# A minibinder on the helical face of a YCII-related protein

The surface covered by this 85-residue minibinder was a helical face of a YCII-related domain-containing protein from Cellulomonas. It offered a patch of alanines, bordered by aromatic side chains, a leucine and several polar and charged residues.

Target sequence: MAEFTVVLYRDDARDEALTTEERDRAWAAHSAFQQYCADQGWEIVATRALGAAARARSLRSDGRAGVVVTDGPYAETAEQVGGFYLVARTSLDALTEAVSALALNGESVEIRPTVRFVDGVPVDGDHALTAP

Starting binder sequence: SKEYLEKYEEAVDAKDLDKAREILAEFIKENPDSEEVKRLRKLVEAADDYVELAREKGKSKLAEKAREAGAKMFLKLLEGIIEHR

A model of the two together, with the target as the first chain:
Amino acid sequence: MAEFTVVLYRDDARDEALTTEERDRAWAAHSAFQQYCADQGWEIVATRALGAAARARSLRSDGRAGVVVTDGPYAETAEQVGGFYLVARTSLDALTEAVSALALNGESVEIRPTVRFVDGVPVDGDHALTAP
Amino acid sequence: SKEYLEKYEEAVDAKDLDKAREILAEFIKENPDSEEVKRLRKLVEAADDYVELAREKGKSKLAEKAREAGAKMFLKLLEGIIEHR
């Protein structure tokens, strides 16, 4: 049993165009996902929606001693990270079935293994380093 | 109106979701002009639309979980409306 991060991707233009009915269906899909997790005994450790990508601030090295600071998201793609679920006590295969609730409603979703740290030290063998 | 809440919760706890929906529908019918109740009605419709989508796609287990999830969330909304919280 391990911990995974469910990354929710958002296209701001598509999201802005959603009707109230479509937003309500997204609420229903997320409710189903959360109930699925509860029924399985999985822990949703944390979940958050993120603000618009345009409100992000990005920092990167200039290749010397300086730092470049820009407004907007670091990744210049149509879809940006819009939120997440941190889900513990599950497996990739089982979580994939549950996440289908979100994908069925048209959301773009990625599941990544989570690496835990205690006092800055990785404390468990991440099964993602040894499993497919 | 508190009687609706108690009956609804009992039905949800018993997983009698058909009965729960009947109780909720009657509450909505008796409160047609409340903005909170109008919003509740729209959320119920959206939840029903999602359940039907899941069924149409052959996801019967997902549809069952979605229906149960909706009922529990409607319980929280109903508590807020009836108890003003």
């Amino acid at each position: 049993m391990a911990e995974f991060t469910v990354v929710l991707y958002r296209d701001d233009a598509r999201d802005e165009a959603l009707t109230t009915e479509e937003r309500d269906r997204a609420w229903a899909a997320h409710s189903a996902f959360q109930q699925y997790c509860a029924d399985q005994g999985w822990e949703i450790v944390a979940t958050r929606a993120l603000g618009a990508a345009a409100r992000a601030r990005s920092l990167r090295s200039d290749g010397r001693a300086g730092v470049v600071v820009t407004d907007g998201p670091y990744a210049e793609t149509a879809e940006q990270v819009g939120g997440f679920y941190l889900v513990a006590r599950t497996s990739l295969d089982a979580l994939t079935e549950a996440v289908s609730a979100l994908a069925l409603n048209g959301e773009s979703v990625e599941i990544r293994p989570t690496v835990r740290f205690v006092d800055g030290v990785p404390v468990d063998g991440d099964h993602a380093l040894t499993a497919p | 109106s508190k009687e609706y809440l108690e009956k609804y919760e009992e039905a949800v706890d018993a997983k009698d979701l058909d009965k729960a929906r009947e109780i909720l529908a009657e509450f909505i019918k008796e409160n047609p002009d409340s903005e909170e109740v109008k919003r509740l009605r729209k959320l119920v419709e959206a939840a029903d639309d999602y359940v039907e989508l899941a069924r149409e796609k052959g996801k019967s287990k997902l549809a069952e979980k979605a229906r149960e999830a909706g009922a529990k969330m409607f319980l929280k909304l109903l508590e807020g409306i009836i108890e003003h919280r």

Binder helix 3 ran from target Asp24 across Ala28 and Ala29 to Leu104, while helix 4 lay against target Trp27, Ser31, Gln35 and Tyr36. All structures and binding outcomes here were computed, and none was measured experimentally. Each variant carried one mutation and was compared with its parent, the best design up to that point.

## Helix 3 along target Asp24 and Ala28

A46N put an amide in place of a binder alanine that rested against target Asp24. Predicted affinity was compromised. The variant had no reliable pose, but asparagine may have been too large or too polar for that close approach.

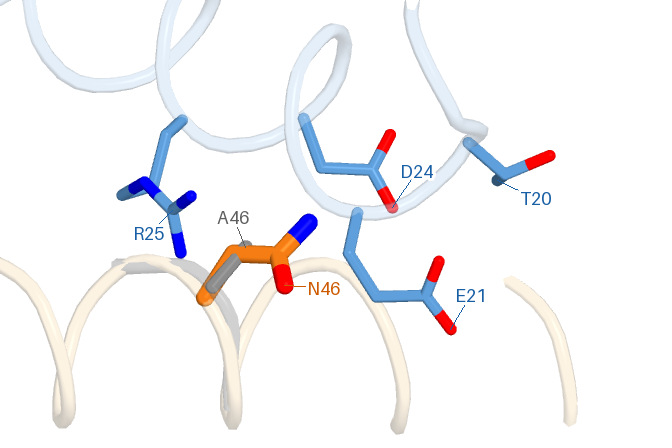
A46N, overlaid on the parent's pose, with the old side chain in gray, the new one in orange and target residues, including Asp24 and Arg25, in blue. The close-ups each come from a single predicted structure, whose polar contacts are dashed; some don't hold up in repeat predictions, and the text doesn't count them.

Y50D replaced binder Tyr50, which lay over target Ala28 and Ala29 and hydrogen-bonded to the backbone of Ala101. Modelled affinity stood below the parent's. The complex was too uncertain to inspect, though a short, charged side chain would be a poor substitute for a ring covering methyl groups.

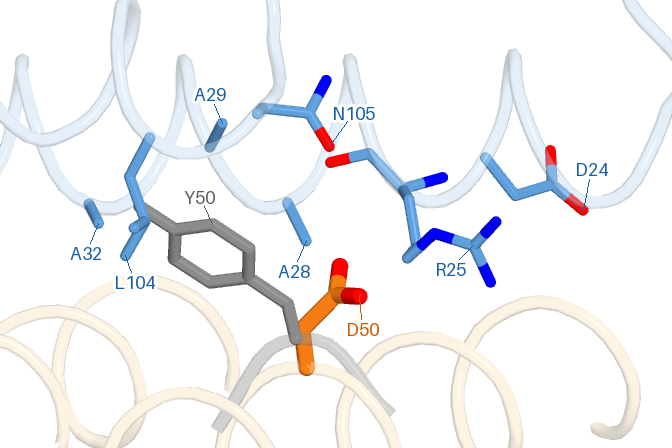
Y50D on the parent's pose, with target Ala28, Ala29 and Asn105.

## The polar edges and the face of helix 4

E68L removed a binder carboxylate that sat near another negative charge, target Asp39. The variant was expected to show weaker binding than the parent. Relieving repulsion would ordinarily help, and with no dependable pose the result went unexplained.

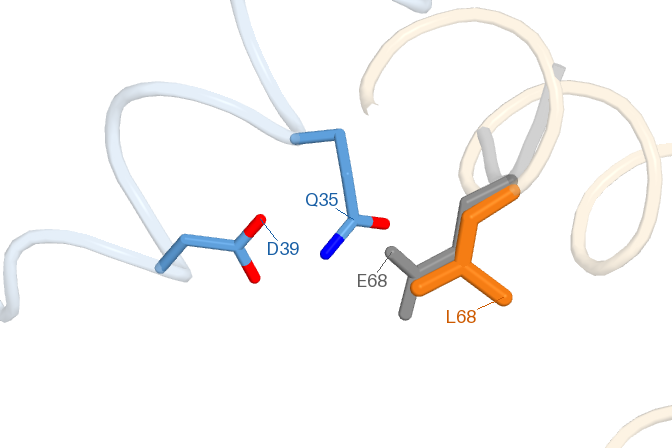
E68L on the parent's pose, beside target Gln35 and Asp39.

A66E introduced a charge at binder Ala66, which only grazed target Ala32. Relative to the parent, it was predicted to bind worse. Its placement was uncertain, but burying a carboxylate against alanine would probably cost hydration with no compensating partner.

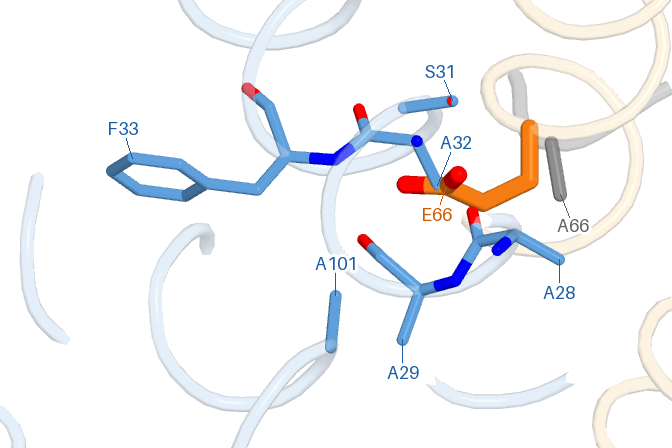
A66E on the parent's pose, among target Ala32, Phe33 and Ala101.

R39E reversed the charge of binder Arg39, which formed a salt bridge from helix 3 to target Asp24. In the prediction it looked like a worse binder than the parent. No convincing pose emerged, and the natural inference was that an attraction had become a repulsion.

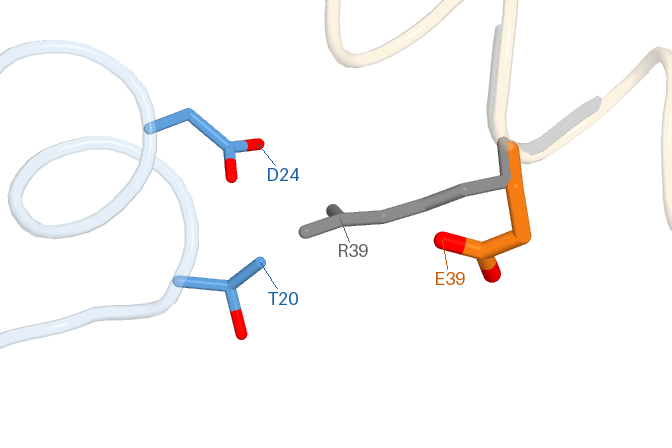
R39E on the parent's pose, with target Thr20 and Asp24.

K72R kept the positive charge of binder Lys72, which leaned on target Gln35. The variant was computed to bind less strongly. The broader guanidinium group may have fitted less well, although there was no trustworthy geometry to check.

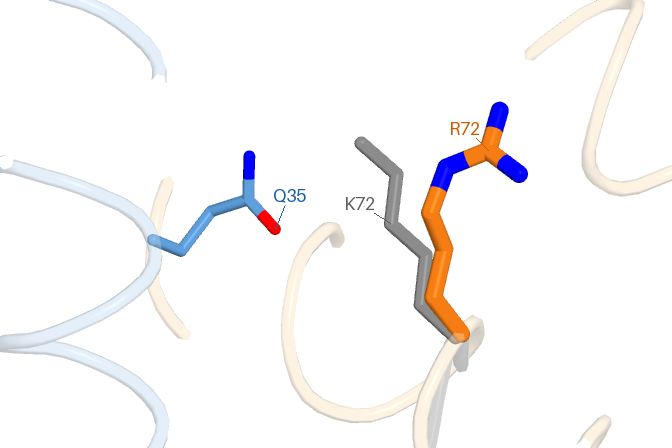
K72R on the parent's pose, next to target Gln35.

A69T added a hydroxyl and a methyl group to binder Ala69, which nestled against target Ser31 and Gln35. Its predicted affinity fell in the weaker class. The binder found no definite placement, perhaps because a branched residue crowded the meeting helices; threonine also favors helices less than alanine does.

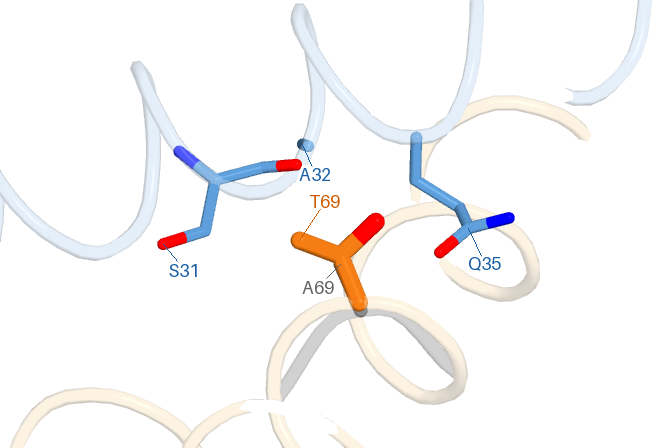
A69T on the parent's pose, facing target Ser31, Ala32 and Gln35.

F74I exchanged the ring of binder Phe74, in contact with target Trp27, for a branched aliphatic group. Computed affinity came out below the parent's. New contacts could not be assigned, but isoleucine plausibly lacked the reach and flat face to meet the indole.

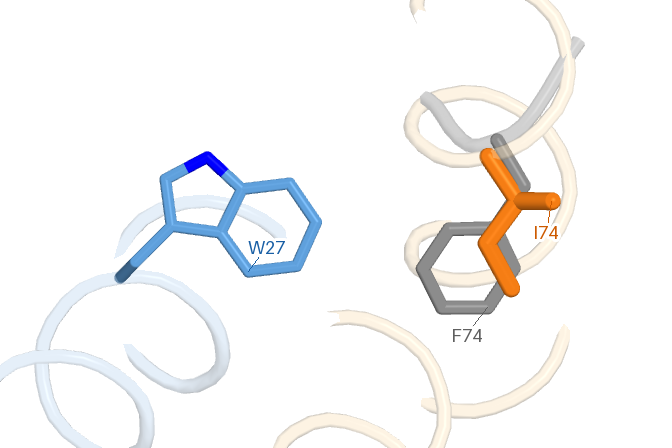
F74I on the parent's pose, with target Trp27.

E68Q neutralized binder Glu68, the neighbor of target Asp39, while preserving its shape. Weaker binding than the parent's was expected, and the pose was again unreliable. Since leucine had also fared worse, glutamate may have served the binder's own helix, perhaps by pairing with nearby lysines.

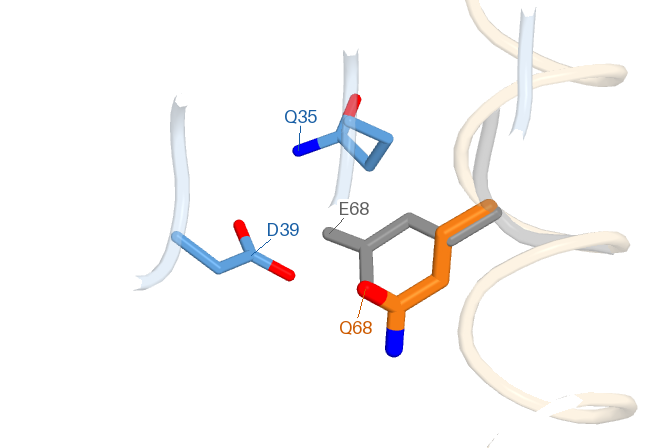
E68Q on the parent's pose, near target Gln35 and Asp39.

## Around the alanine patch and target Leu104

Y50F took only the hydroxyl from binder Tyr50, which covered target Ala28 and Ala29 and bonded to the Ala101 backbone. Compared with the parent, it was predicted to bind worse. Its contacts were uncertain, but together with Y50D it suggested that this parent relied on the whole tyrosine, hydroxyl included.

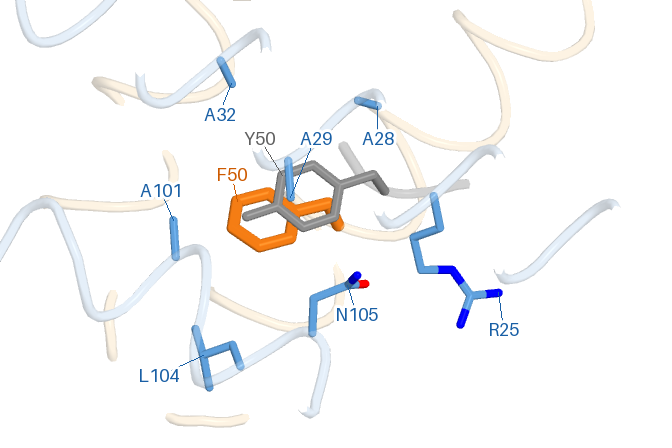
Y50F with target Ala28, Ala29, Ala101 and Asn105.

A69Y placed a large ring where binder Ala69 met target Ser31 and Gln35. As modelled, it looked like a poorer binder than the parent. No pose was well supported, but the threonine and tyrosine results both fitted a site with little spare room.

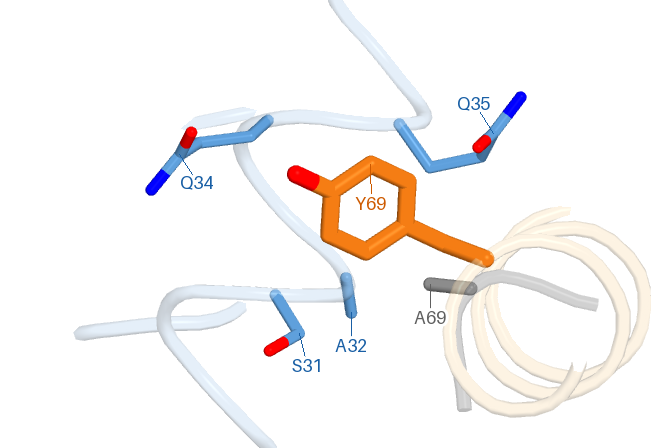
A69Y beside target Ser31, Ala32, Gln34 and Gln35.

L53V shortened binder Leu53, which touched target Leu104. The variant was predicted to bind less tightly. Shorter reach and valine's lower helix propensity were both possible causes, and the uncertain structure could not separate them. The starting design was still the parent.

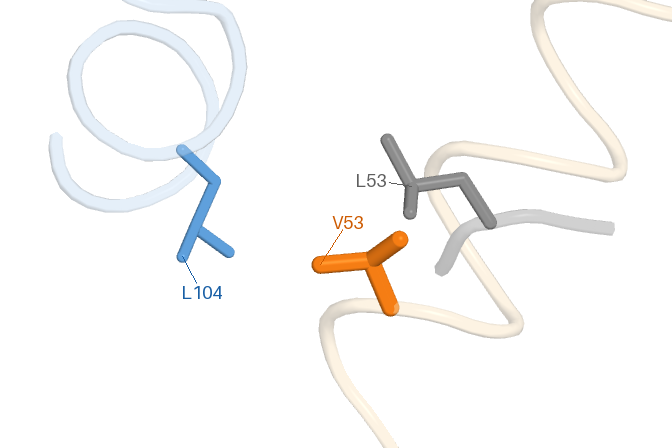
L53V with target Leu104.

A54L lengthened binder Ala54, which only brushed target Leu104. Predicted affinity was greatly improved, and this variant became the parent. Leu54 settled against target Ala101, probably filling a hydrophobic space that alanine had left open.

The surrounding contacts shifted too. Binder Ala46 gained target Arg25, and binder Tyr50 and Leu53 both met target Asn105. Meanwhile Leu53 left target Leu104, binder Leu62 left target Ala101, and Tyr50 gave up its hydrogen bond to the Ala101 backbone. Whatever that bond had contributed earlier, it seemed dispensable with Leu54 present.

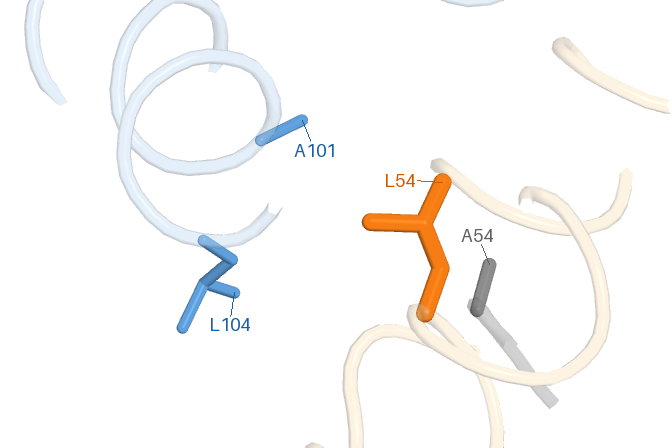
A54L with target Ala101 and Leu104.

## Opposite target Ala28 and Ala32

A66L, made on the parent carrying Leu54, enlarged the binder alanine that lightly touched target Ala32. Modelled affinity stood about level with the parent's, and the mutation was not kept. Leu66 contacted target Ala32 and Tyr36, binder Leu54 reached target Leu104, and the binder's Tyr50 hydrogen bond and Leu62 contact with target Ala101 returned. However, binder Ala46 lost target Arg25, and binder Met73 lost target Ala28. The gains and losses may have cancelled. Alongside A66E on the earlier parent, this suggested that the position tolerated nonpolar bulk more readily than a negative charge.

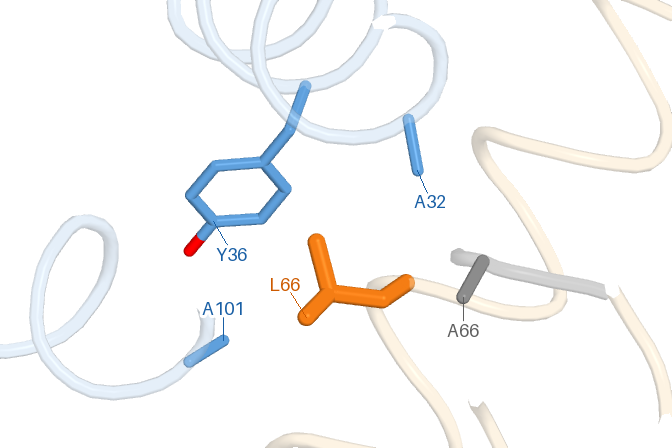
A66L among target Ala32, Tyr36 and Ala101.

G70L gave a side chain to binder Gly70 in helix 4, which had no consistent contact with the target. The variant was expected to show stronger binding than the parent, and it became the new parent, retaining Leu54. Leu70 lay across target Ala28 and Ala32. Binder Leu54 picked up target Leu104 and binder Phe74 regained target Trp27, while the contacts of binder Ala46 with target Arg25 and binder Met73 with target Ala28 disappeared. Leucine probably helped by covering the low alanine surface, and replacing glycine may also have steadied the helix.

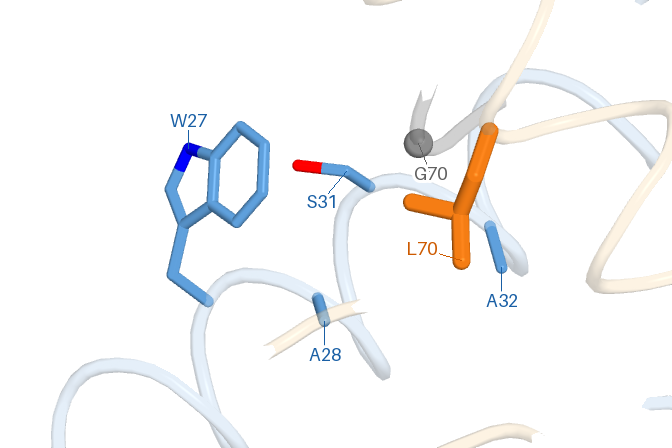
G70L with target Trp27, Ala28, Ser31 and Ala32.

A47G removed the methyl group of binder Ala47, which made only glancing contact with target Ala28. Relative to the parent with both leucines, it was predicted to bind worse, so alanine stayed. Gly47 still skimmed Ala28, leaving the contacts with little to explain. Glycine may have loosened helix 3 or its packing within the binder.

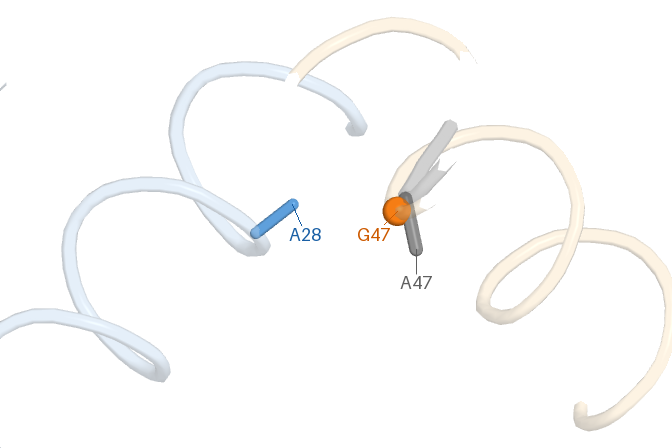
A47G opposite target Ala28.

## The interface as a whole

The best design in the series combined A54L and G70L. Its predicted binding was far better than that of the start, and its interface was modelled with confidence.

Final binder sequence: SKEYLEKYEEAVDAKDLDKAREILAEFIKENPDSEEVKRLRKLVEAADDYVELLREKGKSKLAEKAREALAKMFLKLLEGIIEHR

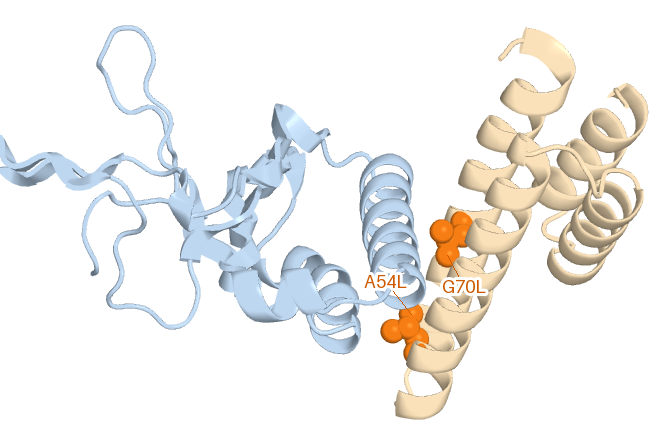
The whole final complex, with the target in pale blue, the binder in pale orange and the side chains changed by A54L and G70L as orange spheres.

The predictions favored hydrophobic side chains long enough to reach the target's alanines: leucine at binder position 54 against Ala101 and Leu104, and leucine at 70 over Ala28 and Ala32. Beside them, tyrosine was preferred at 50, where it finally covered target Arg25, Ala28, Ala29 and Asn105, and leucine at 53, also against Asn105. Target Trp27 was better served by phenylalanine than isoleucine at 74, with binder Leu43, Met73 and Leu77 completing that cluster. At the edges, the predictions favored Arg39 paired with target Asp24, and Lys72, which in the final model touched target Gln35 and formed a salt bridge with Asp39.

The substitutions to avoid, mostly judged on the starting design, were acids at binder positions 39, 50 and 66, larger polar or aromatic residues at the close contacts of Ala46 and Ala69, and glycine at 47. Glu68 was better retained despite the like charge nearby, and leucine at 66 made new contacts with no predicted gain in affinity.